# Tuning a nanobody against Rv1152

The starting design is a 117-residue nanobody (VHH) modelled against Rv1152, a bacterial helix-turn-helix transcriptional regulator, which it meets mainly through CDR2 and CDR3.

Target sequence: MELRDWLRVDVKAGKPLFDQLRTQVIDGVRAGALPPGTRLPTVRDLAGQLGVAANTVARAYRELESAAIVETRGRFGTFISRFDPTDAAMAAAAKEYVGVARALGLTKSDAMRYLTHVPDD

Starting nanobody: EVQLVESGGGLVQPGGSLRLSCAASGGTFSNYVMGWFRQAPGKEREFVAAINWGVGSIAYADSVKGRFTISADNSKNTAYLQMNSLKPEDTAVYYCAKHKYFYGRDWGQGTLVTVSS

Co-folded model of the target and the binder:
């Protein structure tokens, strides 16, 4: 499956183009259309295929990499991560959350109690 | 929470057609994205097709491209998989999936498709 066939750019959507690309790549990964280890087109190739500025694609790729959804392997290119980012992201957030609780003199048990008060939506 | 029910499976001869349905109930699909997967006996579950009907994106596995068509009806919260020119290699239990984690998914019971003479 070609990434350009999955992506739908809409300049009238009121959402920045880089964010449209970012969220649609995420949707593709979650839906199974972009398997772990899939090599993405270069920034230049994808920008040409979609008719968008190279900086738009570059920003989307940087944000995906920052979220550990893709991995850059130097001259070999950019790939869909083989590791589910959920565990890493949630572990980092949990560590930061416990750190805040500790700084306030709260125990881990106290921190867990506060989580039960967070609204579902 | 959202529950997915697959239907439309059955026994069909090679070259035949079937239409699978994935109906959502108890909520709405997040972001209008759904994937079809299949699992043949003794094999790992594999991707078949995906649709984001919010923006019109569609993807197919190479093994089914040109033969299968995915679509959706937003008013019924239902996605469809039209399977034409079926081959014995398409024999599998077909699943639609909602995601639970980034790569983790909740699966329904599936619907069996058997392609045999």
């Amino acid at each position: 499956m070609e990434l350009r066939d999955w992506l739908r750019v809409d300049v009238k959507a009121g959402k920045p183009l880089f964010d449209q690309l970012r969220t649609q790549v995420i949707d593709g990964v979650r839906a199974g259309a972009l398997p772990p280890g899939t090599r993405l087109p270069t920034v230049r190739d994808l920008a040409g295929q979609l008719g968008v500025a190279a900086n738009t694609v570059a920003r989307a790729y940087r944000e995906l990499e920052s979220a550990a959804i893709v991995e850059t392997r130097g001259r070999f290119g950019t790939f869909i991560s083989r590791f589910d980012p959920t565990d890493a992201a949630m572990a980092a957030a949990a560590k930061e959350y416990v750190g805040v609780a500790r700084a306030l003199g709260l125990t881990k048990s106290d921190a867990m109690r506060y989580l039960t008060h967070v609204p579902d939506d | 929470e959202v529950q997915l029910v697959e239907s439309g499976g059955g026994l069909v001869q090679p070259g035949g057609s079937l239409r699978l349905s994935c109906a959502a109930s108890g909520g709405t699909f997040s972001n209008y994205v759904m994937g079809w997967f299949r699992q043949a006996p003794g094999k790992e579950r594999e991707f078949v097709a995906a649709i984001n009907w919010g923006v019109g994106s569609i993807a197919y596995a190479d093994s089914v491209k040109g033969r299968f068509t995915i679509s959706a009806d937003n008013s019924k919260n239902t996605a469809y998989l039209q399977m034409n020119s079926l081959k014995p290699e398409d024999t599998a239990v077909y699943y639609c999936a909602k995601h639970k984690y980034f790569y983790g998914r909740d699966w329904g019971q599936g619907t069996l498709v058997t392609v045999s003479s």

Residues are numbered sequentially along each chain, not by an antibody scheme. In CDR2, binder A50, N52, S57 and A59 gather around target W6. In CDR3, binder F102 and Y103 cover a largely nonpolar patch including target V29, P36, I69, F83 and P85, while binder H99 and R105 hydrogen-bond to target R30. Binder V33 in CDR1 rests on target D27, and framework residue F47 lies over target G32 and A33.

All structures and substitution effects here are computed predictions, not measurements. Each trial alters the reference, meaning the best design so far, and is compared with it.

## CDR2 and the base of CDR1

Trial 1 makes I51→L/S57→R. Binder I51 only grazes target W6, whereas S57 lies against that tryptophan and hydrogen-bonds to its backbone. The predicted binding outlook is strongly negative. The variant cannot be placed reliably on the target. Arginine may be too long for the space serine occupies, though the two substitutions cannot be judged separately.

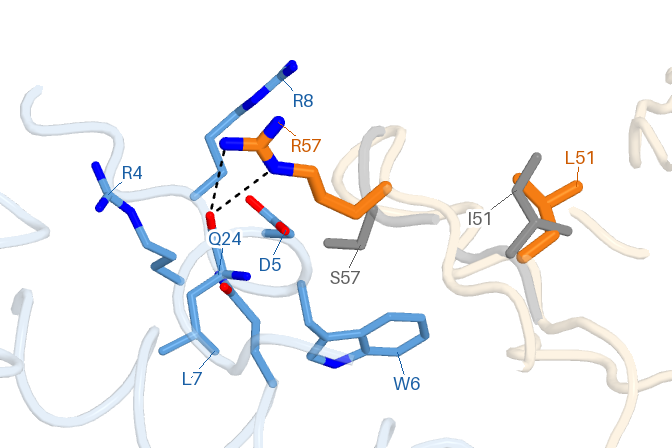
I51→L/S57→R near target W6, R8 and Q24, with old side chains in gray, new ones in orange and target residues in blue. The close-ups each come from a single predicted structure, whose polar contacts are dashed; some don't hold up in repeat predictions, and the text doesn't count them.

Trial 2 makes G35→D/I58→Y. Binder G35 has marginal contact with target A31, as I58 does with target D5, W6 and R8. The pair seems to diminish predicted affinity, and no dependable pose emerges. Position 35 usually lies in a strand of the nanobody's core, where a new charge could be hard to accommodate, but the tyrosine may also contribute.

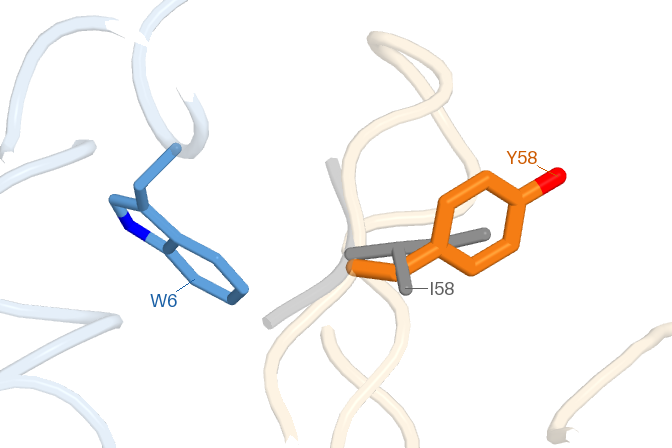
I58→Y beside target W6.

## CDR3 and the glycines bordering the interface

Trial 3 makes G35→I/F102→I. Binder G35 skims target A31; F102 sits against target I26, V29, R30, I69 and P85, with a backbone hydrogen bond to T86. Calculations indicate that the pair strongly disfavors complex formation. The new contacts are too uncertain to describe. Crowding at position 35 and a poorly fitting branched side chain at 102 are both plausible causes.

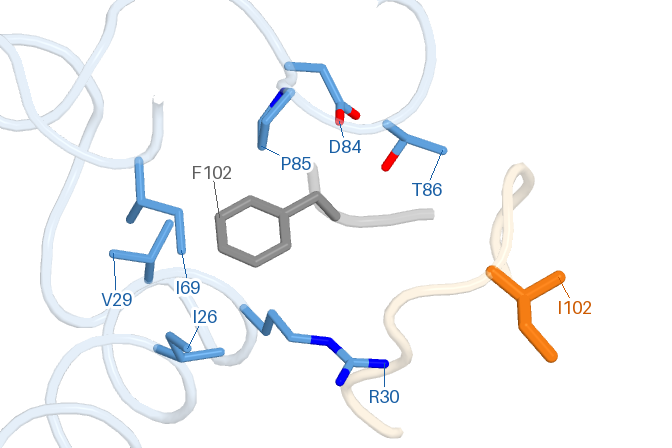
F102→I among target V29, I69 and P85, with the variant laid onto the earlier design's pose.

Trial 4 makes G56→N/G104→S. The backbone of binder G56 hydrogen-bonds to target R8, and G104 brushes target D84. The computed outlook for binding is neutral, so the starting design remains the reference. Binder N56 only grazes target R8, but S57 now leans on it, perhaps offsetting the lost bond. Binder S104 is as peripheral as the glycine was.

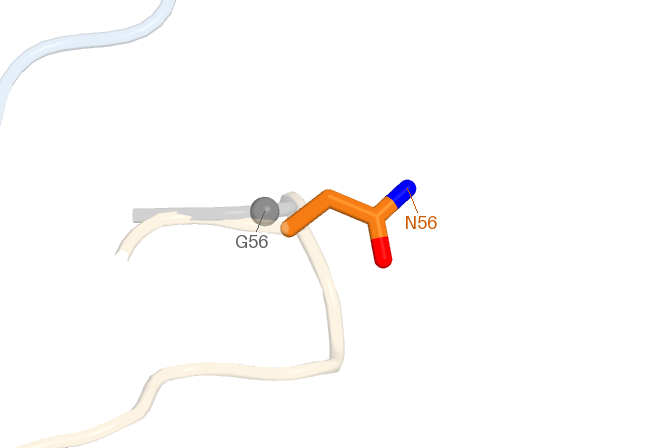
G56→N, with no target residue close enough to be drawn.

Trial 5 makes F102→L alone, replacing the ring that contacts target I26, V29, R30, I69 and P85. The substitution seems to enhance predicted affinity, and this design becomes the reference. Leucine keeps target V29, I69 and P85, and its backbone hydrogen bond moves from target T86 to D84. It touches fewer residues, so the gain probably reflects a more comfortable fit in this nonpolar patch.

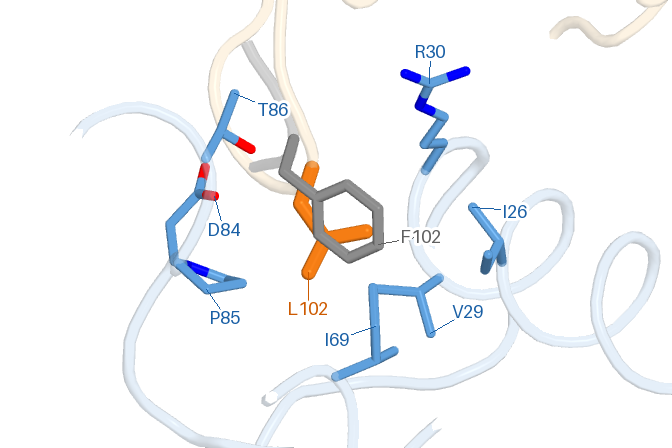
F102→L with target I26, V29, R30, I69 and P85.

Trial 6 makes G35→I/G104→H, at glycines that lightly touch target A31 and D84, respectively. By calculation, complex formation is heavily disfavored, and the variant finds no convincing placement. Every trial that gives position 35 a side chain has fared badly, suggesting little room there, although each also carries another substitution.

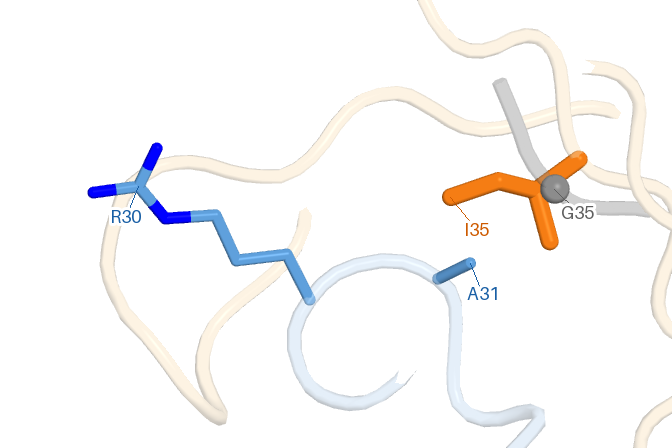
G35→I near target R30 and A31.

## Around target D27 and R30

Trial 7 makes V33→I/Y101→G. In the reference, binder V33 rests on target D27 and A31, while Y101 makes only glancing contact with target R30, D84 and T86. The predicted binding outlook is positive, and both substitutions join L102 in the reference. Binder I33 keeps the same partners, and G101 still skims target R30 and T86. These contacts do not explain the gain; isoleucine may fill its space better, or glycine may relax CDR3.

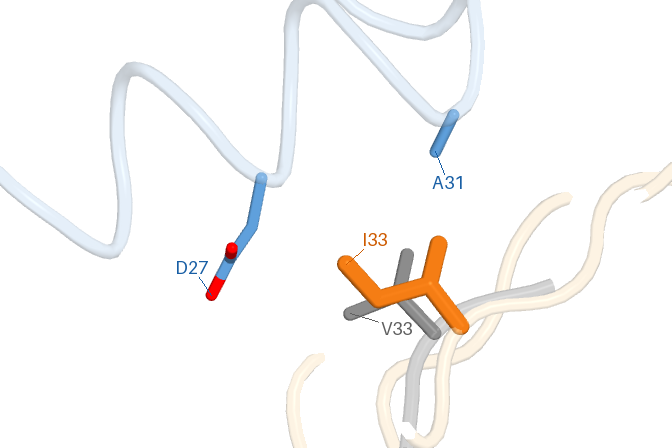
V33→I against target D27 and A31.

Trial 8 makes H99→S/R105→Y. Binder H99 lies against target R30, and R105 hydrogen-bonds to the backbone of target V29 and R30. The pair seems to diminish predicted affinity sharply. Yet S99 keeps the contact and adds a hydrogen bond, while Y105 bonds to the backbone of target V29, R30 and G32 and rests on R30 and A31. The contacts offer no clear explanation. Possibly arginine's positive charge suits the backbone carbonyls at this helix end better than tyrosine can.

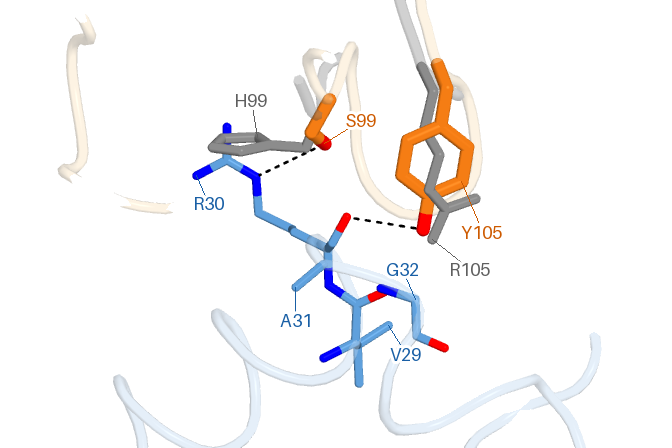
H99→S/R105→Y beside target V29, R30, A31 and G32.

## CDR2 around target W6 and Q24

Trial 9 makes V55→R, where the reference's valine touches target Q24. Calculations indicate that the substitution disfavors complex formation. Arginine keeps that contact and forms a salt bridge with target D27, and new contacts appear elsewhere, including binder F37 against target G32. The cost of desolvating and ordering a long charged side chain may outweigh these additions.

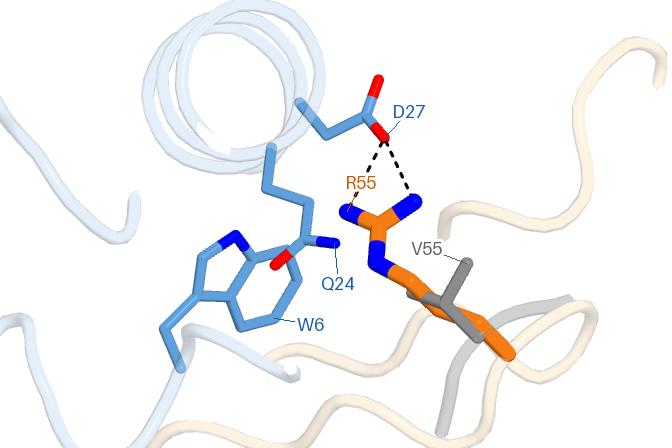
V55→R near target W6, Q24 and D27.

Trial 10 makes S57→I, replacing the serine that lies on target W6 and hydrogen-bonds to its backbone. The modelled binding outlook is strongly negative. Isoleucine spreads over target W6, L7 and R8, but the hydrogen bond disappears, as does a salt bridge the reference makes between binder K65 and target D5. This single substitution suggests that a polar group at position 57 is worth more than added nonpolar contact.

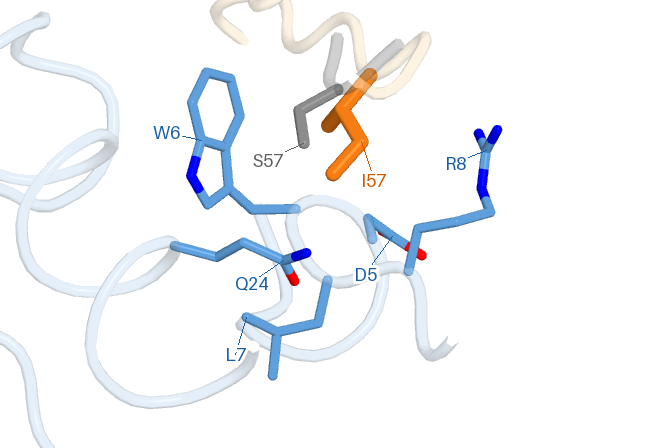
S57→I alongside target W6, L7 and R8.

## Across CDR2 and CDR3

Trial 11 makes I58→M/G101→Y. Binder I58 brushes target D5, W6 and R8, and G101 brushes target R30 and T86. Together the substitutions seem to lower predicted affinity. Methionine remains peripheral, the restored tyrosine settles on target T86, and binder K65 loses its salt bridge to target D5. The result fits a preference for glycine at 101, without ruling out a cost from methionine.

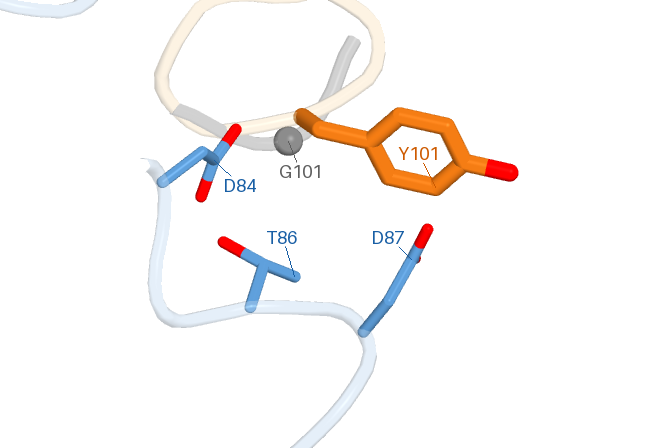
G101→Y near target D84, T86 and D87.

Trial 12 makes V55→L/G104→R. Binder V55 contacts target Q24, and G104 just reaches target D84. The calculations find the pair about neutral toward complex formation, and it is not carried forward. Leucine touches target R8 as well as Q24, and arginine forms a salt bridge with target D87. Meanwhile, binder N52 and L102 lose their hydrogen bonds to target D27 and D84, so gains and losses may cancel.

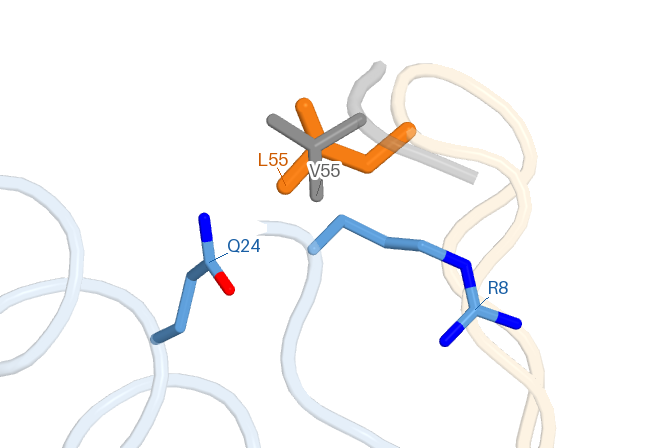
V55→L with target R8 and Q24.

Trial 13 makes G56→A/Y103→V. Binder G56 bonds through its backbone to target R8. Binder Y103 covers target V29, P36, F83 and D84, and hydrogen-bonds to D84 and the backbone of S81. Predicted affinity seems to fall steeply. Alanine preserves the bond to target R8, but valine retains only target D84. Losing the ring and its hydroxyl is the likelier cause, though the trial does not isolate it.

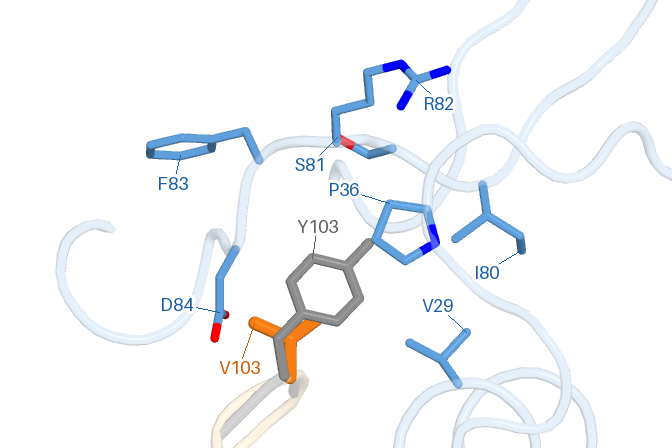
Y103→V among target V29, P36, S81, F83 and D84.

Trial 14 makes G54→K/S57→N. Binder G54 has no consistent target contact, while S57 holds target W6 through packing and a hydrogen bond. Calculations indicate that the pair favors complex formation, and both substitutions enter the reference. Asparagine preserves serine's interactions and also touches and hydrogen-bonds to target Q24. Binder I33 gains target R30, although A50 and N52 leave target W6 and L102 loses its bond to target D84. An amide bridging two partners plausibly explains the gain; lysine finds no steady partner but could act indirectly.

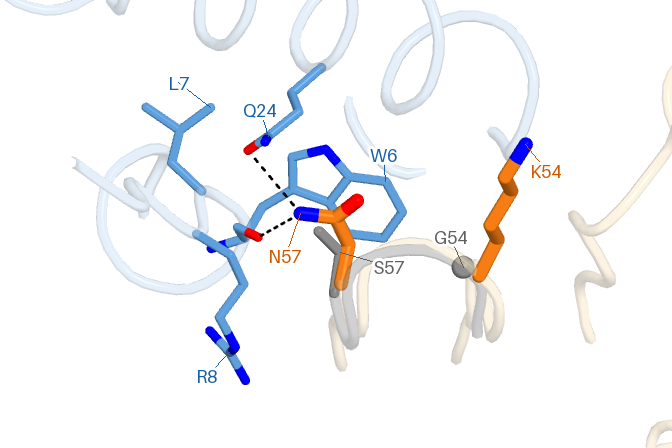
G54→K/S57→N with target W6, L7, R8 and Q24.

Trial 15 makes A59→N/L102→T. Binder A59 contacts target M1 and W6, and L102 now sits against target V29, I69, D84 and P85. The expected effect on binding is strongly negative. Asparagine loses target M1. Threonine hydrogen-bonds to target D84 and T86 but gives up V29 and I69, suggesting that new polar bonds do not repay the lost hydrophobic packing.

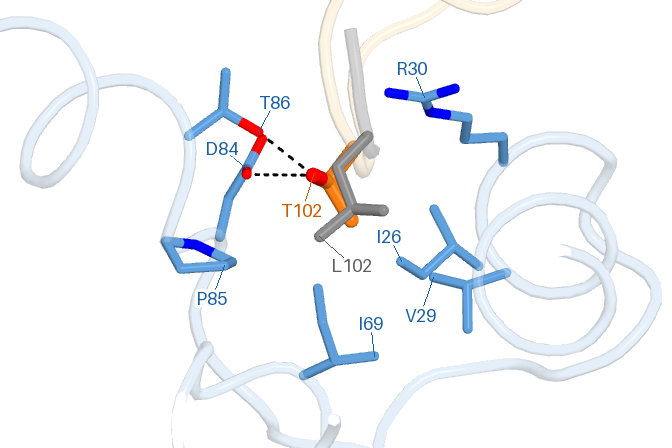
L102→T near target V29, I69, D84, P85 and T86.

Trial 16 makes G101→V/L102→A. Binder G101 grazes target R30, next to the leucine resting on target V29, I69, D84 and P85. The pair seems to diminish predicted affinity greatly. Neither new residue keeps steady contact, binder I33 loses target R30, and binder R105 loses its bond to target V29. Alanine is probably too short for the patch, and valine may also restrict the loop.

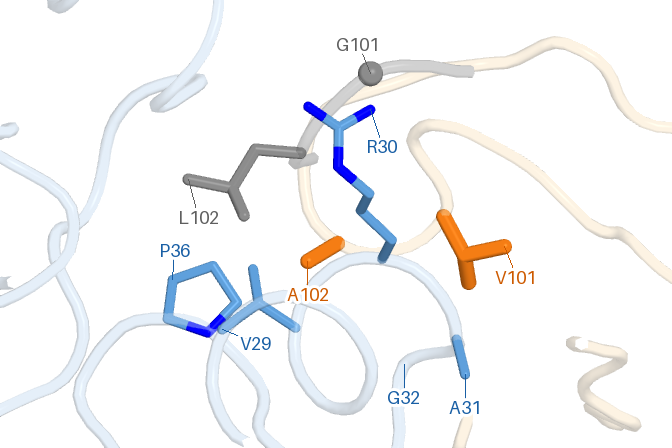
G101→V/L102→A with target V29, R30 and P36, the old binder laid onto the new pose.

## The interface as a whole

The best design is the one from trial 14, carrying V33→I/G54→K/S57→N/Y101→G/F102→L. It is predicted to bind far better than the starting design, with moderate confidence in the modelled interface.

Final nanobody: EVQLVESGGGLVQPGGSLRLSCAASGGTFSNYIMGWFRQAPGKEREFVAAINWKVGNIAYADSVKGRFTISADNSKNTAYLQMNSLKPEDTAVYYCAKHKGLYGRDWGQGTLVTVSS

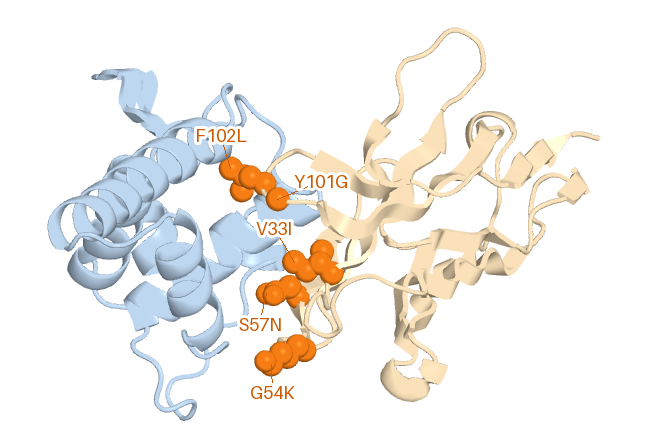
The final complex, with the target in pale blue, the binder in pale orange and side chains that differ from the start as orange spheres.

In CDR3, the predictions favor a medium-sized hydrophobic side chain at 102, against target V29, I69 and P85. Leucine there is the only improvement isolated by a single substitution. The favored design flanks it with a flexible glycine at 101 and a tyrosine at 103, which covers target P36 and F83 and bonds to the backbone of S81. It also keeps binder I33, H99 and R105 around target R30.

In CDR2, the predictions favor a compact polar residue at 57 that bonds to the backbone of target W6, with asparagine also reaching target Q24. Nonpolar binder V55 and A59 flank it. Framework residues F47, D62 and K65 add modelled contacts that no trial tests directly.

The predictions argue against isoleucine at 57 and arginine at 55. From paired substitutions, they also discourage replacing G35, shrinking Y103, exchanging H99 and R105 together, or making 102 small or polar. An extra hydrogen bond or salt bridge is not enough by itself, since several variants gain one and are still predicted to bind less well.